# Reshaping a nanobody's interface with a GIY-YIG domain protein

The target is a GIY-YIG domain-containing protein from a Gammaproteobacteria bacterium. Its site combines a helical surface with nearby strand and loop residues, including the C-terminal tail of the sequence shown.

Target sequence: MSQQRWFVYIIRAADHSLYTGISTDVDRRFEQHGAGKGAKYLKGRSPIKLVFEQEIGEHGDALRLEHWVKQQPKHIKEEIVSRQVVLAY

Starting nanobody: QVQLVESGGGLVQAGDSLRLSCAASGRPIIILTLGWFRQAPGKERERVASIDLITNEPDYADSVKGRFTISRDNAKRTLYLQMNTLKPEDTAVYYCAAGDFEGRLYWGQGTQVTVSS

Backbone model:
Amino acid sequence: MSQQRWFVYIIRAADHSLYTGISTDVDRRFEQHGAGKGAKYLKGRSPIKLVFEQEIGEHGDALRLEHWVKQQPKHIKEEIVSRQVVLAY
Amino acid sequence: QVQLVESGGGLVQAGDSLRLSCAASGRPIIILTLGWFRQAPGKERERVASIDLITNEPDYADSVKGRFTISRDNAKRTLYLQMNTLKPEDTAVYYCAAGDFEGRLYWGQGTQVTVSS
Repeated sequence: MSQQRWFVYIIRAADHSLYTGISTDVDRRFEQHGAGKGAKYLKGRSPIKLVFEQEIGEHGDALRLEHWVKQQPKHIKEEIVSRQVVLAY
Repeated sequence: QVQLVESGGGLVQAGDSLRLSCAASGRPIIILTLGWFRQAPGKERERVASIDLITNEPDYADSVKGRFTISRDNAKRTLYLQMNTLKPEDTAVYYCAAGDFEGRLYWGQGTQVTVSS
């Protein structure tokens, strides 16, 4: 039984692209990305900015949402970011 | 498990206003749409108003356009329906609904709205 709370987050890279991930500690994970110790995609795309973060809960739910977000067209991802859409009700 | 609870229904006279609330409690769910539906005796449940959470665009049934307004307060996890200029044909049980990103629907228990002439 997991006690961990999972978040989905979105990072804006220097080339204006968006990177989606999940983590139990978004601040720590973002620091890893900024230090070049995170995702390969983000290496060489500094500076990066955390532009969206939302607590989801269980790992499986976060994984399914991460997959869903990655499948969306960029303009939908931009709406989520620009409007700070709250997907949890 | 998430629970949706409607409130604000009642008996009013034609021309009156009511505001319905739908409060969410329990574990948050990941949703794409929120809406209000109604069902009058002997009729099918019909959509009254909905809001797309990504675009924040509302949509209304023709019978309520200009009279009803859907809105929400994310901090309070509450959906609202402001109903103005009520008519006897608005008499129904009103339900709130949430649609998650996987297509599941979650319904409240309903609140009765009765509009007398």

Residues are numbered sequentially along each chain, not by an antibody scheme. All structures and binding effects here are a model's informed guesses, and none has been measured. Every swap is in the nanobody, and each mutant is built from and compared with the running best, initially the starting design.

## 1. R27T + L53A + F101E

In the nanobody, R27 of CDR1 forms a salt bridge with target D61, and L53 of CDR2 grazes target V85 and V86. F101 of CDR3 rests against target R64, L65 and W68.

Predicted affinity falls sharply, and the model finds no reliable placement. Losing a salt bridge and putting charge on a largely nonpolar patch are both plausible costs, but the swaps cannot be separated.

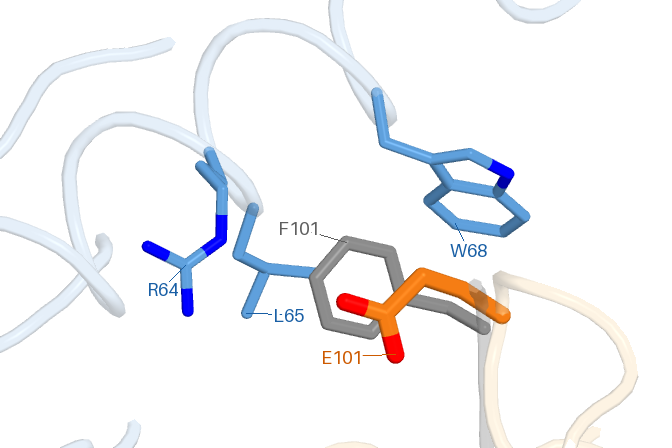
F101E laid onto the earlier design's pose, with the old side chain gray, the new one orange, and target R64, L65 and W68 blue. In every panel, a dashed line is a polar contact in that particular model; the text goes by what most predictions agree on, which may be fewer bonds.

## 2. R27Y + N56T

R27 pairs with target D61, while N56 in CDR2 leans on target R83.

The mutant is computed to be unfavorable, and its binding geometry is uncertain. Tyrosine cannot replace arginine's positive charge, though N56T may also contribute.

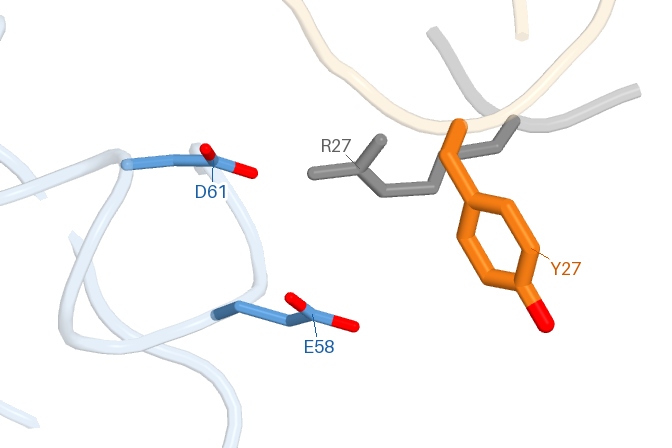
R27Y laid onto the earlier design's pose, near target E58 and D61.

## 3. R27K + P28I + I54Y

Beside the R27 salt bridge, P28 brushes target A88 and Y89. I54 in CDR2 sits against target W68 and I76 and hydrogen-bonds to target R83 through backbone.

Predicted affinity falls, with no dependable pose. Lysine retains the charge, so charge at 27 alone does not preserve the interface. Tyrosine may be too bulky at 54.

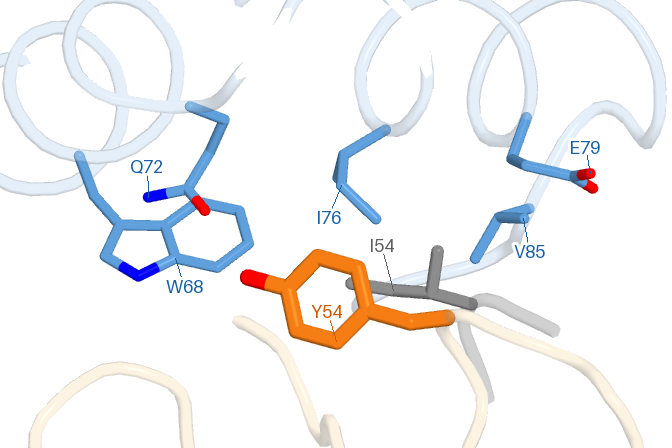
I54Y laid onto the earlier design's pose, among target W68, Q72, I76, E79 and V85.

## 4. I31L + L34Y

Both of these CDR1 residues touch target Y89, and I31 also shares a backbone-to-backbone hydrogen bond with target L87.

This pair is computed to be unfavorable and leaves the complex poorly defined. Tyrosine might crowd Y89, or the loss of β-branching at 31 might disturb the backbone pairing.

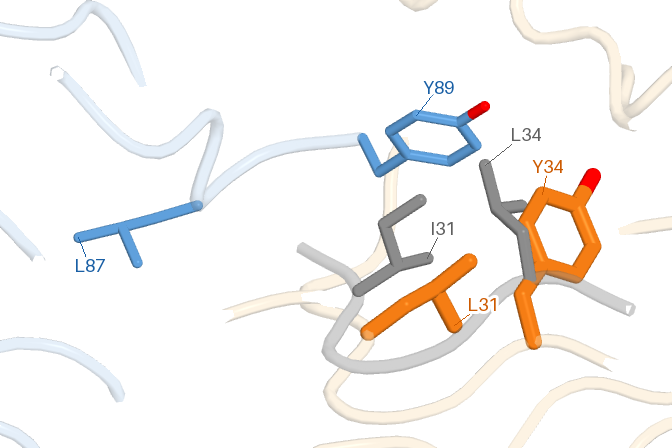
I31L + L34Y beside target L87 and Y89.

## 5. L53V

L53 makes only glancing contact with target V85 and V86.

Predicted affinity rises, making this the running best. V53 still only skims the tail, now including target L87. Nanobody I54 gains target E79 and framework R72 hydrogen-bonds to the backbone of target A88, while I30 loses target L87. The shorter side chain probably helps indirectly, by letting its neighbors settle.

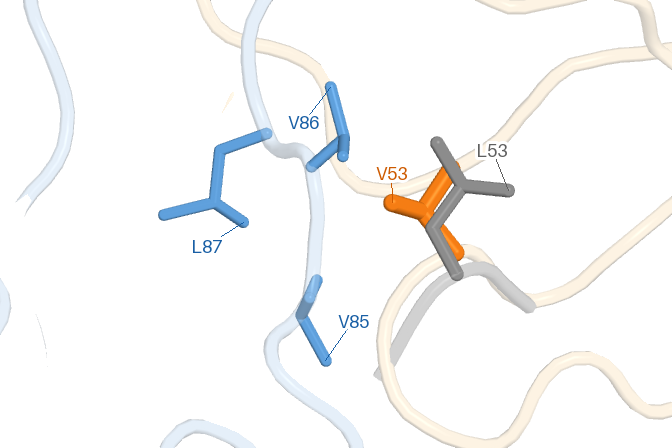
L53V beside target V85, V86 and L87.

## 6. V53P + T55Y

V53 skims target V85 to L87, and nearby T55 lightly touches target E79 and R83.

The combination is computed to be unfavorable. P53 stays marginal, while Y55 reaches target I76 and makes a backbone hydrogen bond to target R83. However, nanobody I54 loses target E79. Proline's constrained backbone may distort CDR2, although neither swap is tested alone.

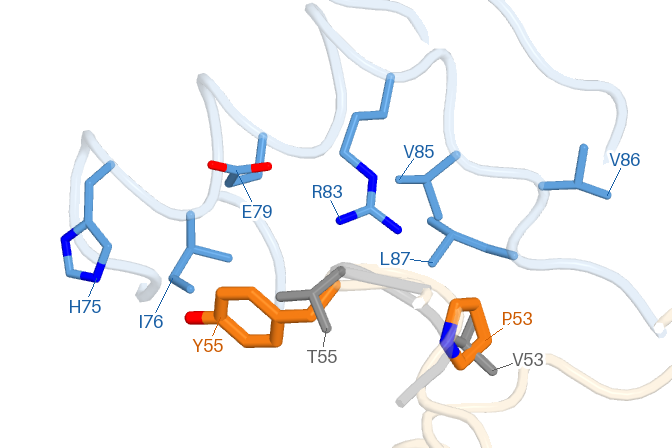
V53P + T55Y near target H75, I76, E79, R83 and V85 to L87.

## 7. R27M + I54W + T55Y

R27 bridges to target D61 and lies near the like-charged target R64. I54 contacts target E79, while T55 grazes E79 and R83.

Predicted affinity drops steeply, and no trustworthy pose emerges. Adjacent large aromatics could overfill the CDR2 contact, and methionine removes the salt bridge too.

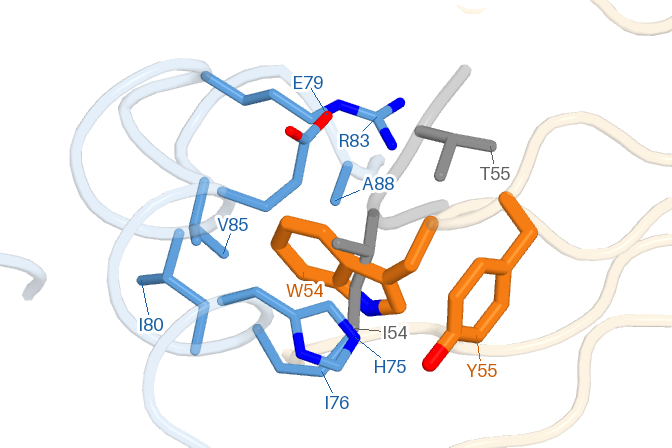
I54W + T55Y near target H75, I76, E79, I80, R83, V85 and A88.

## 8. I30L

I30 in CDR1 nestles against target I56, L65 and A88.

The swap is computed to be unfavorable. L30 keeps those partners and adds target D61, while framework R77 stops leaning on target Y89. These contacts do not clearly explain the result. Since the two side chains are isomers, shape probably matters here as well as hydrophobicity.

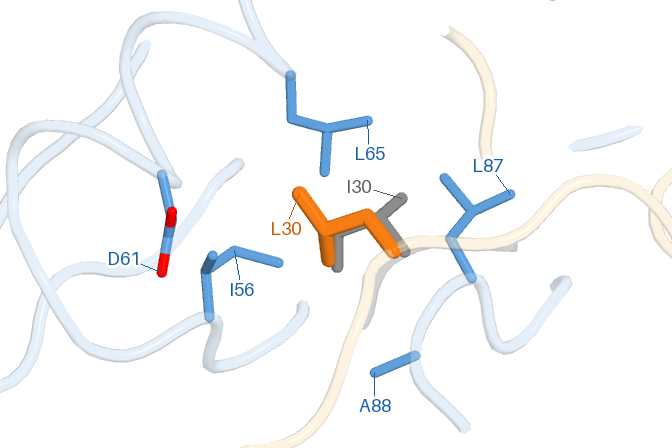
I30L among target I56, D61, L65, L87 and A88.

## 9. T55L + F101L

T55 sits at the fringe of target E79 and R83, and F101 covers target R64, L65 and W68.

Predicted affinity rises, and both swaps enter the running best. L55 presses against target E79, and L101 keeps phenylalanine's partners, although framework R77 loses its packing with target Y89. Fuller contact at 55 or a better fit at 101 could be responsible. Evidently 101 need not be aromatic.

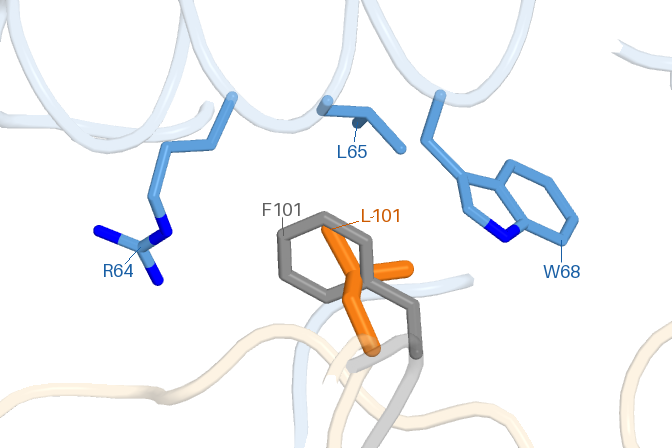
F101L against target R64, L65 and W68.

## 10. P28F

P28 now lies against target A88.

Here predicted affinity falls. F28 contacts target Y89 and pairs with its backbone, and framework R77 regains Y89. Meanwhile, nanobody I30 loses target I56, L101 loses target L65, and L79 loses its backbone hydrogen bond to Y89. The gain at the tail seems to come at the expense of nonpolar packing elsewhere.

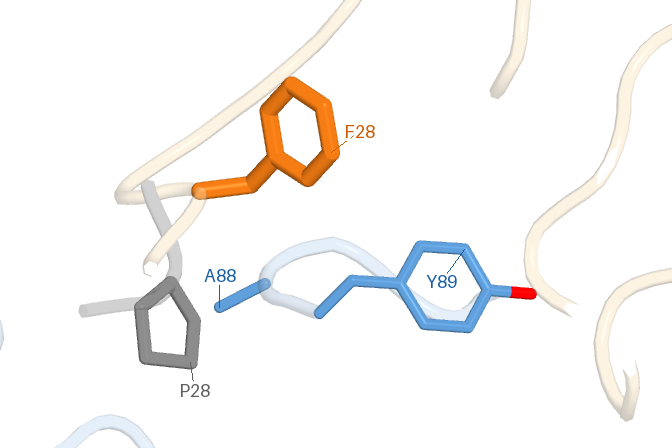
P28F beside target A88 and Y89.

## 11. P28F + I31T + N56G

P28 touches target A88, and N56 touches target R83. I31 pairs with the backbone of target L87 and contacts target Y89.

This mutant is computed to be favorable and becomes the running best. F28 rests on A88, and G56 has little contact with R83. T31 keeps isoleucine's interactions and adds a hydrogen bond to the L87 backbone. Nanobody A98 gains Y89, L79 loses its bond to Y89, and R27 lies close to target R64. Because P28F alone lowers predicted affinity, the benefit likely depends on one or both accompanying swaps.

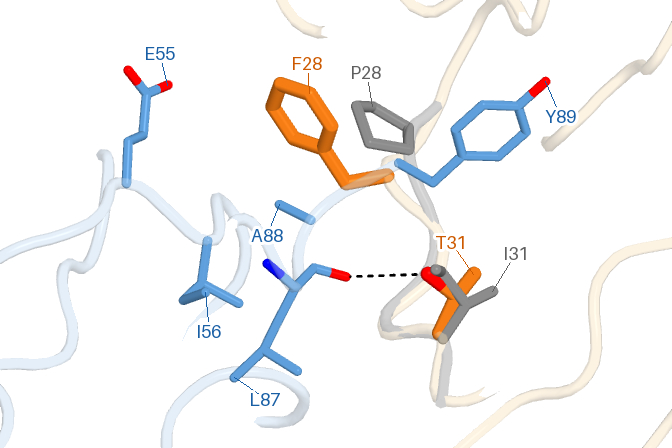
P28F + I31T near target E55, I56, L87, A88 and Y89.

## 12. F28L + T31I

F28 lies on target A88. T31 hydrogen-bonds to target L87 through both backbone and side chain, and touches target Y89.

Predicted affinity falls. L28 retains A88, but I31 lacks the side-chain bond. Framework L79 regains its bond to Y89 as C22 loses its own, and nanobody R27 and I54 slip from target E58 and E79, respectively. The missing hydroxyl is one possible cause.

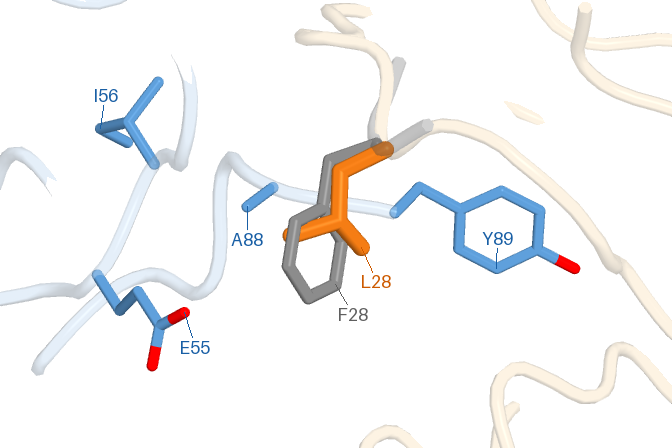
F28L near target E55, I56, A88 and Y89.

## 13. T31I

This swap changes only T31, with its hydrogen bonds to target L87 and its contact with target Y89.

It is computed to be strongly unfavorable. I31 keeps the backbone pairing and Y89 contact, but the side-chain bond disappears. Framework L4 and C22 lose Y89, and R27 loses its packing with target E58. Threonine therefore matters in this background, perhaps because its smaller, polar side chain helps seat the tail. The milder loss with F28L present suggests that positions 28 and 31 are coupled.

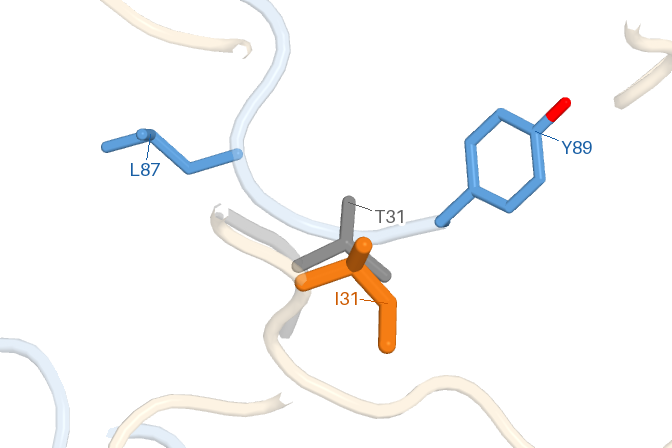
T31I beside target L87 and Y89.

## 14. F28M + I54H + L101S

F28 touches target A88, and L101 covers target R64, L65 and W68. I54 fits among target W68, I76, E79 and I80, with a backbone hydrogen bond to target R83.

Predicted affinity falls a long way, and the pose becomes unreliable. Making two nonpolar contacts polar probably costs packing, but no single swap can be blamed.

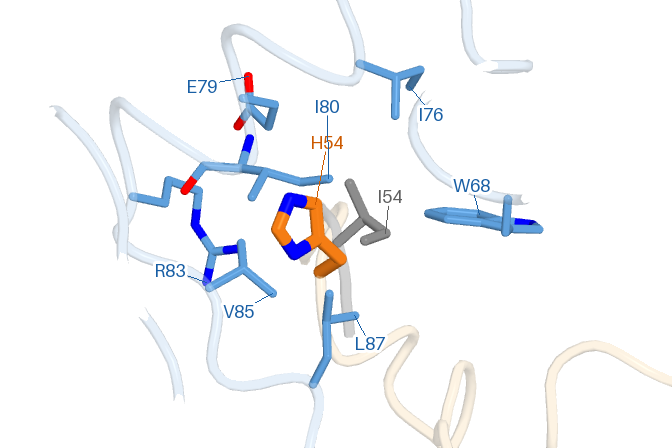
I54H laid onto the earlier design's pose, among target W68, I76, E79, I80, R83, V85 and L87.

## 15. I54Q

Only I54 changes, in its largely hydrophobic niche among target W68, I76, E79 and I80.

The swap is computed to be highly unfavorable, and the model cannot settle on a complex. Burying an amide here is probably costly. Along with the tyrosine, tryptophan and histidine mutants, this suggests a need for a compact aliphatic side chain.

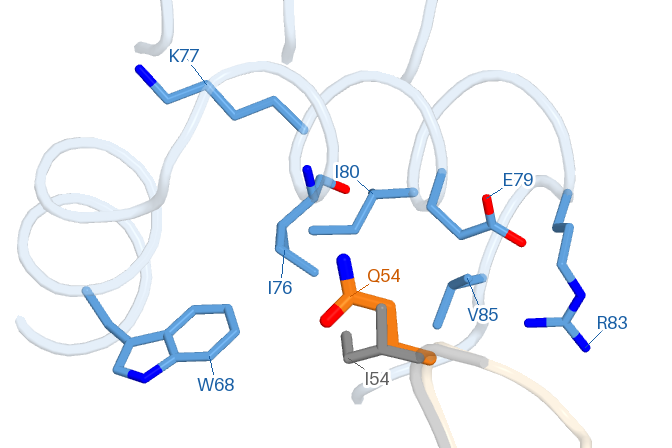
I54Q laid onto the earlier design's pose, among target W68, I76, K77, E79, I80, R83 and V85.

## 16. I30W + T31Y

I30 contacts target I56, D61 and L65, while T31 holds target L87 and touches target Y89.

Predicted affinity plunges, leaving no credible pose. The large rings probably crowd the stretch of CDR1 that runs alongside the tail, consistent with the sensitivity of both positions to subtler swaps.

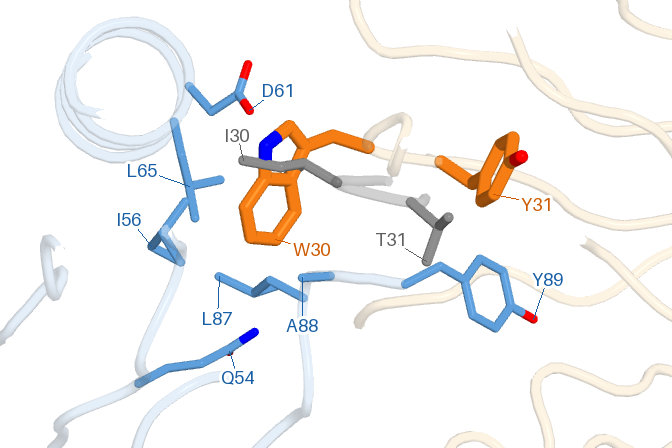
I30W + T31Y near target Q54, I56, D61, L65 and L87 to Y89.

## 17. L34T

L34 lies against target Y89, as do framework L4 and A24.

This change is computed to be very unfavorable. T34 makes no lasting target contact, and nanobody L4, C22 and A24 all lose Y89, although F28 picks it up. Leucine appears to form part of a pocket for this tyrosine that a short, polar residue cannot maintain.

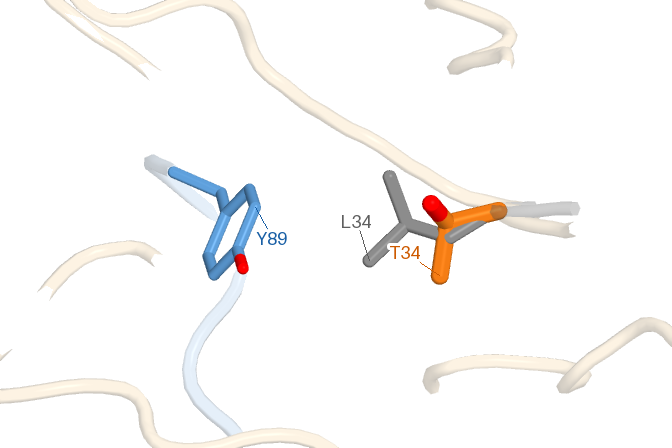
L34T beside target Y89.

## 18. T33A + L55F

T33 in CDR1 has no persistent target contact, and L55 rests against target E79.

Predicted affinity rises, so both swaps are kept. A33 remains out of contact, while F55 spans target I76 and E79. The broader nonpolar surface may help, but an indirect effect of T33A cannot be excluded. Nanobody T31 loses its side-chain bond to target L87, so that bond may not be threonine's whole advantage.

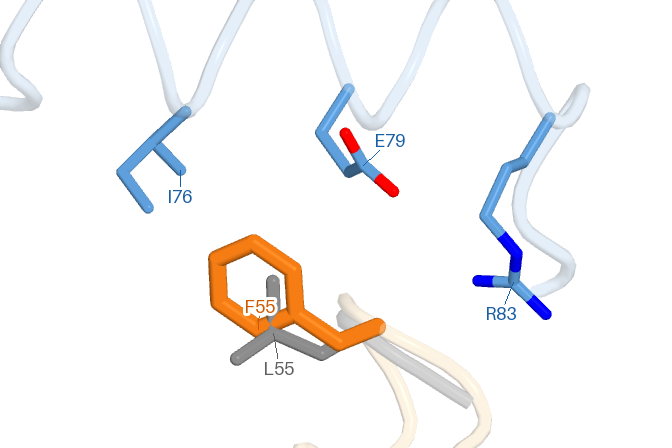
L55F near target I76, E79 and R83.

## What the target wants from a binder

The overall best design carries P28F + I31T + T33A + L53V + T55F + N56G + F101L. Its interface is confidently modelled, and its predicted affinity is far above that of the start.

Final nanobody: QVQLVESGGGLVQAGDSLRLSCAASGRFIITLALGWFRQAPGKERERVASIDVIFGEPDYADSVKGRFTISRDNAKRTLYLQMNTLKPEDTAVYYCAAGDLEGRLYWGQGTQVTVSS

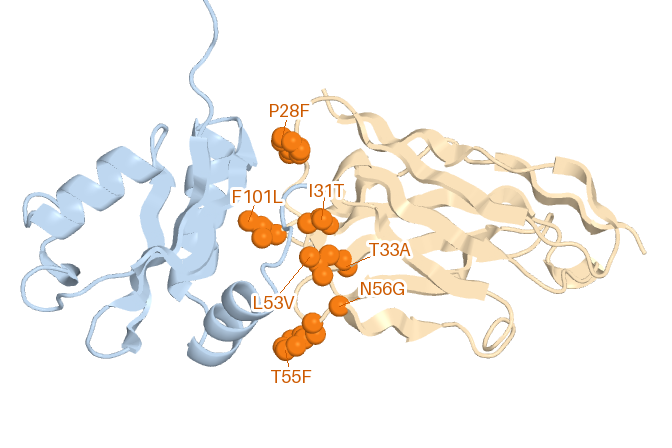
The final complex, with the target pale blue, the nanobody pale orange, and side chains that differ from the start as orange spheres.

The predictions favor a binder that cradles the target's tail. Nanobody I29 and T31 pair with the backbone of target Y89 and L87, while L4, A24, L34 and A98 surround Y89. Leucine is preferred to threonine at 34, and threonine to isoleucine at 31. Phenylalanine at 28 is favored only in company with other swaps.

Across the rest of the site, the predictions favor well-fitted nonpolar side chains in the binder: isoleucine at 30 against target I56 and L65, isoleucine at 54 among target W68, I76 and I80, and the shorter valine at 53. Phenylalanine at 55 and leucine at 101 also suit the model, though each arrives with another swap. Arginine at 27 pairs with target E58 and D61, and every mutant replacing it fares worse, albeit always with additional changes.

The predictions discourage polar residues at 34 and 54 and, on evidence from combined swaps only, polar residues at 101 and large aromatics at 30, 31, 34 and 54.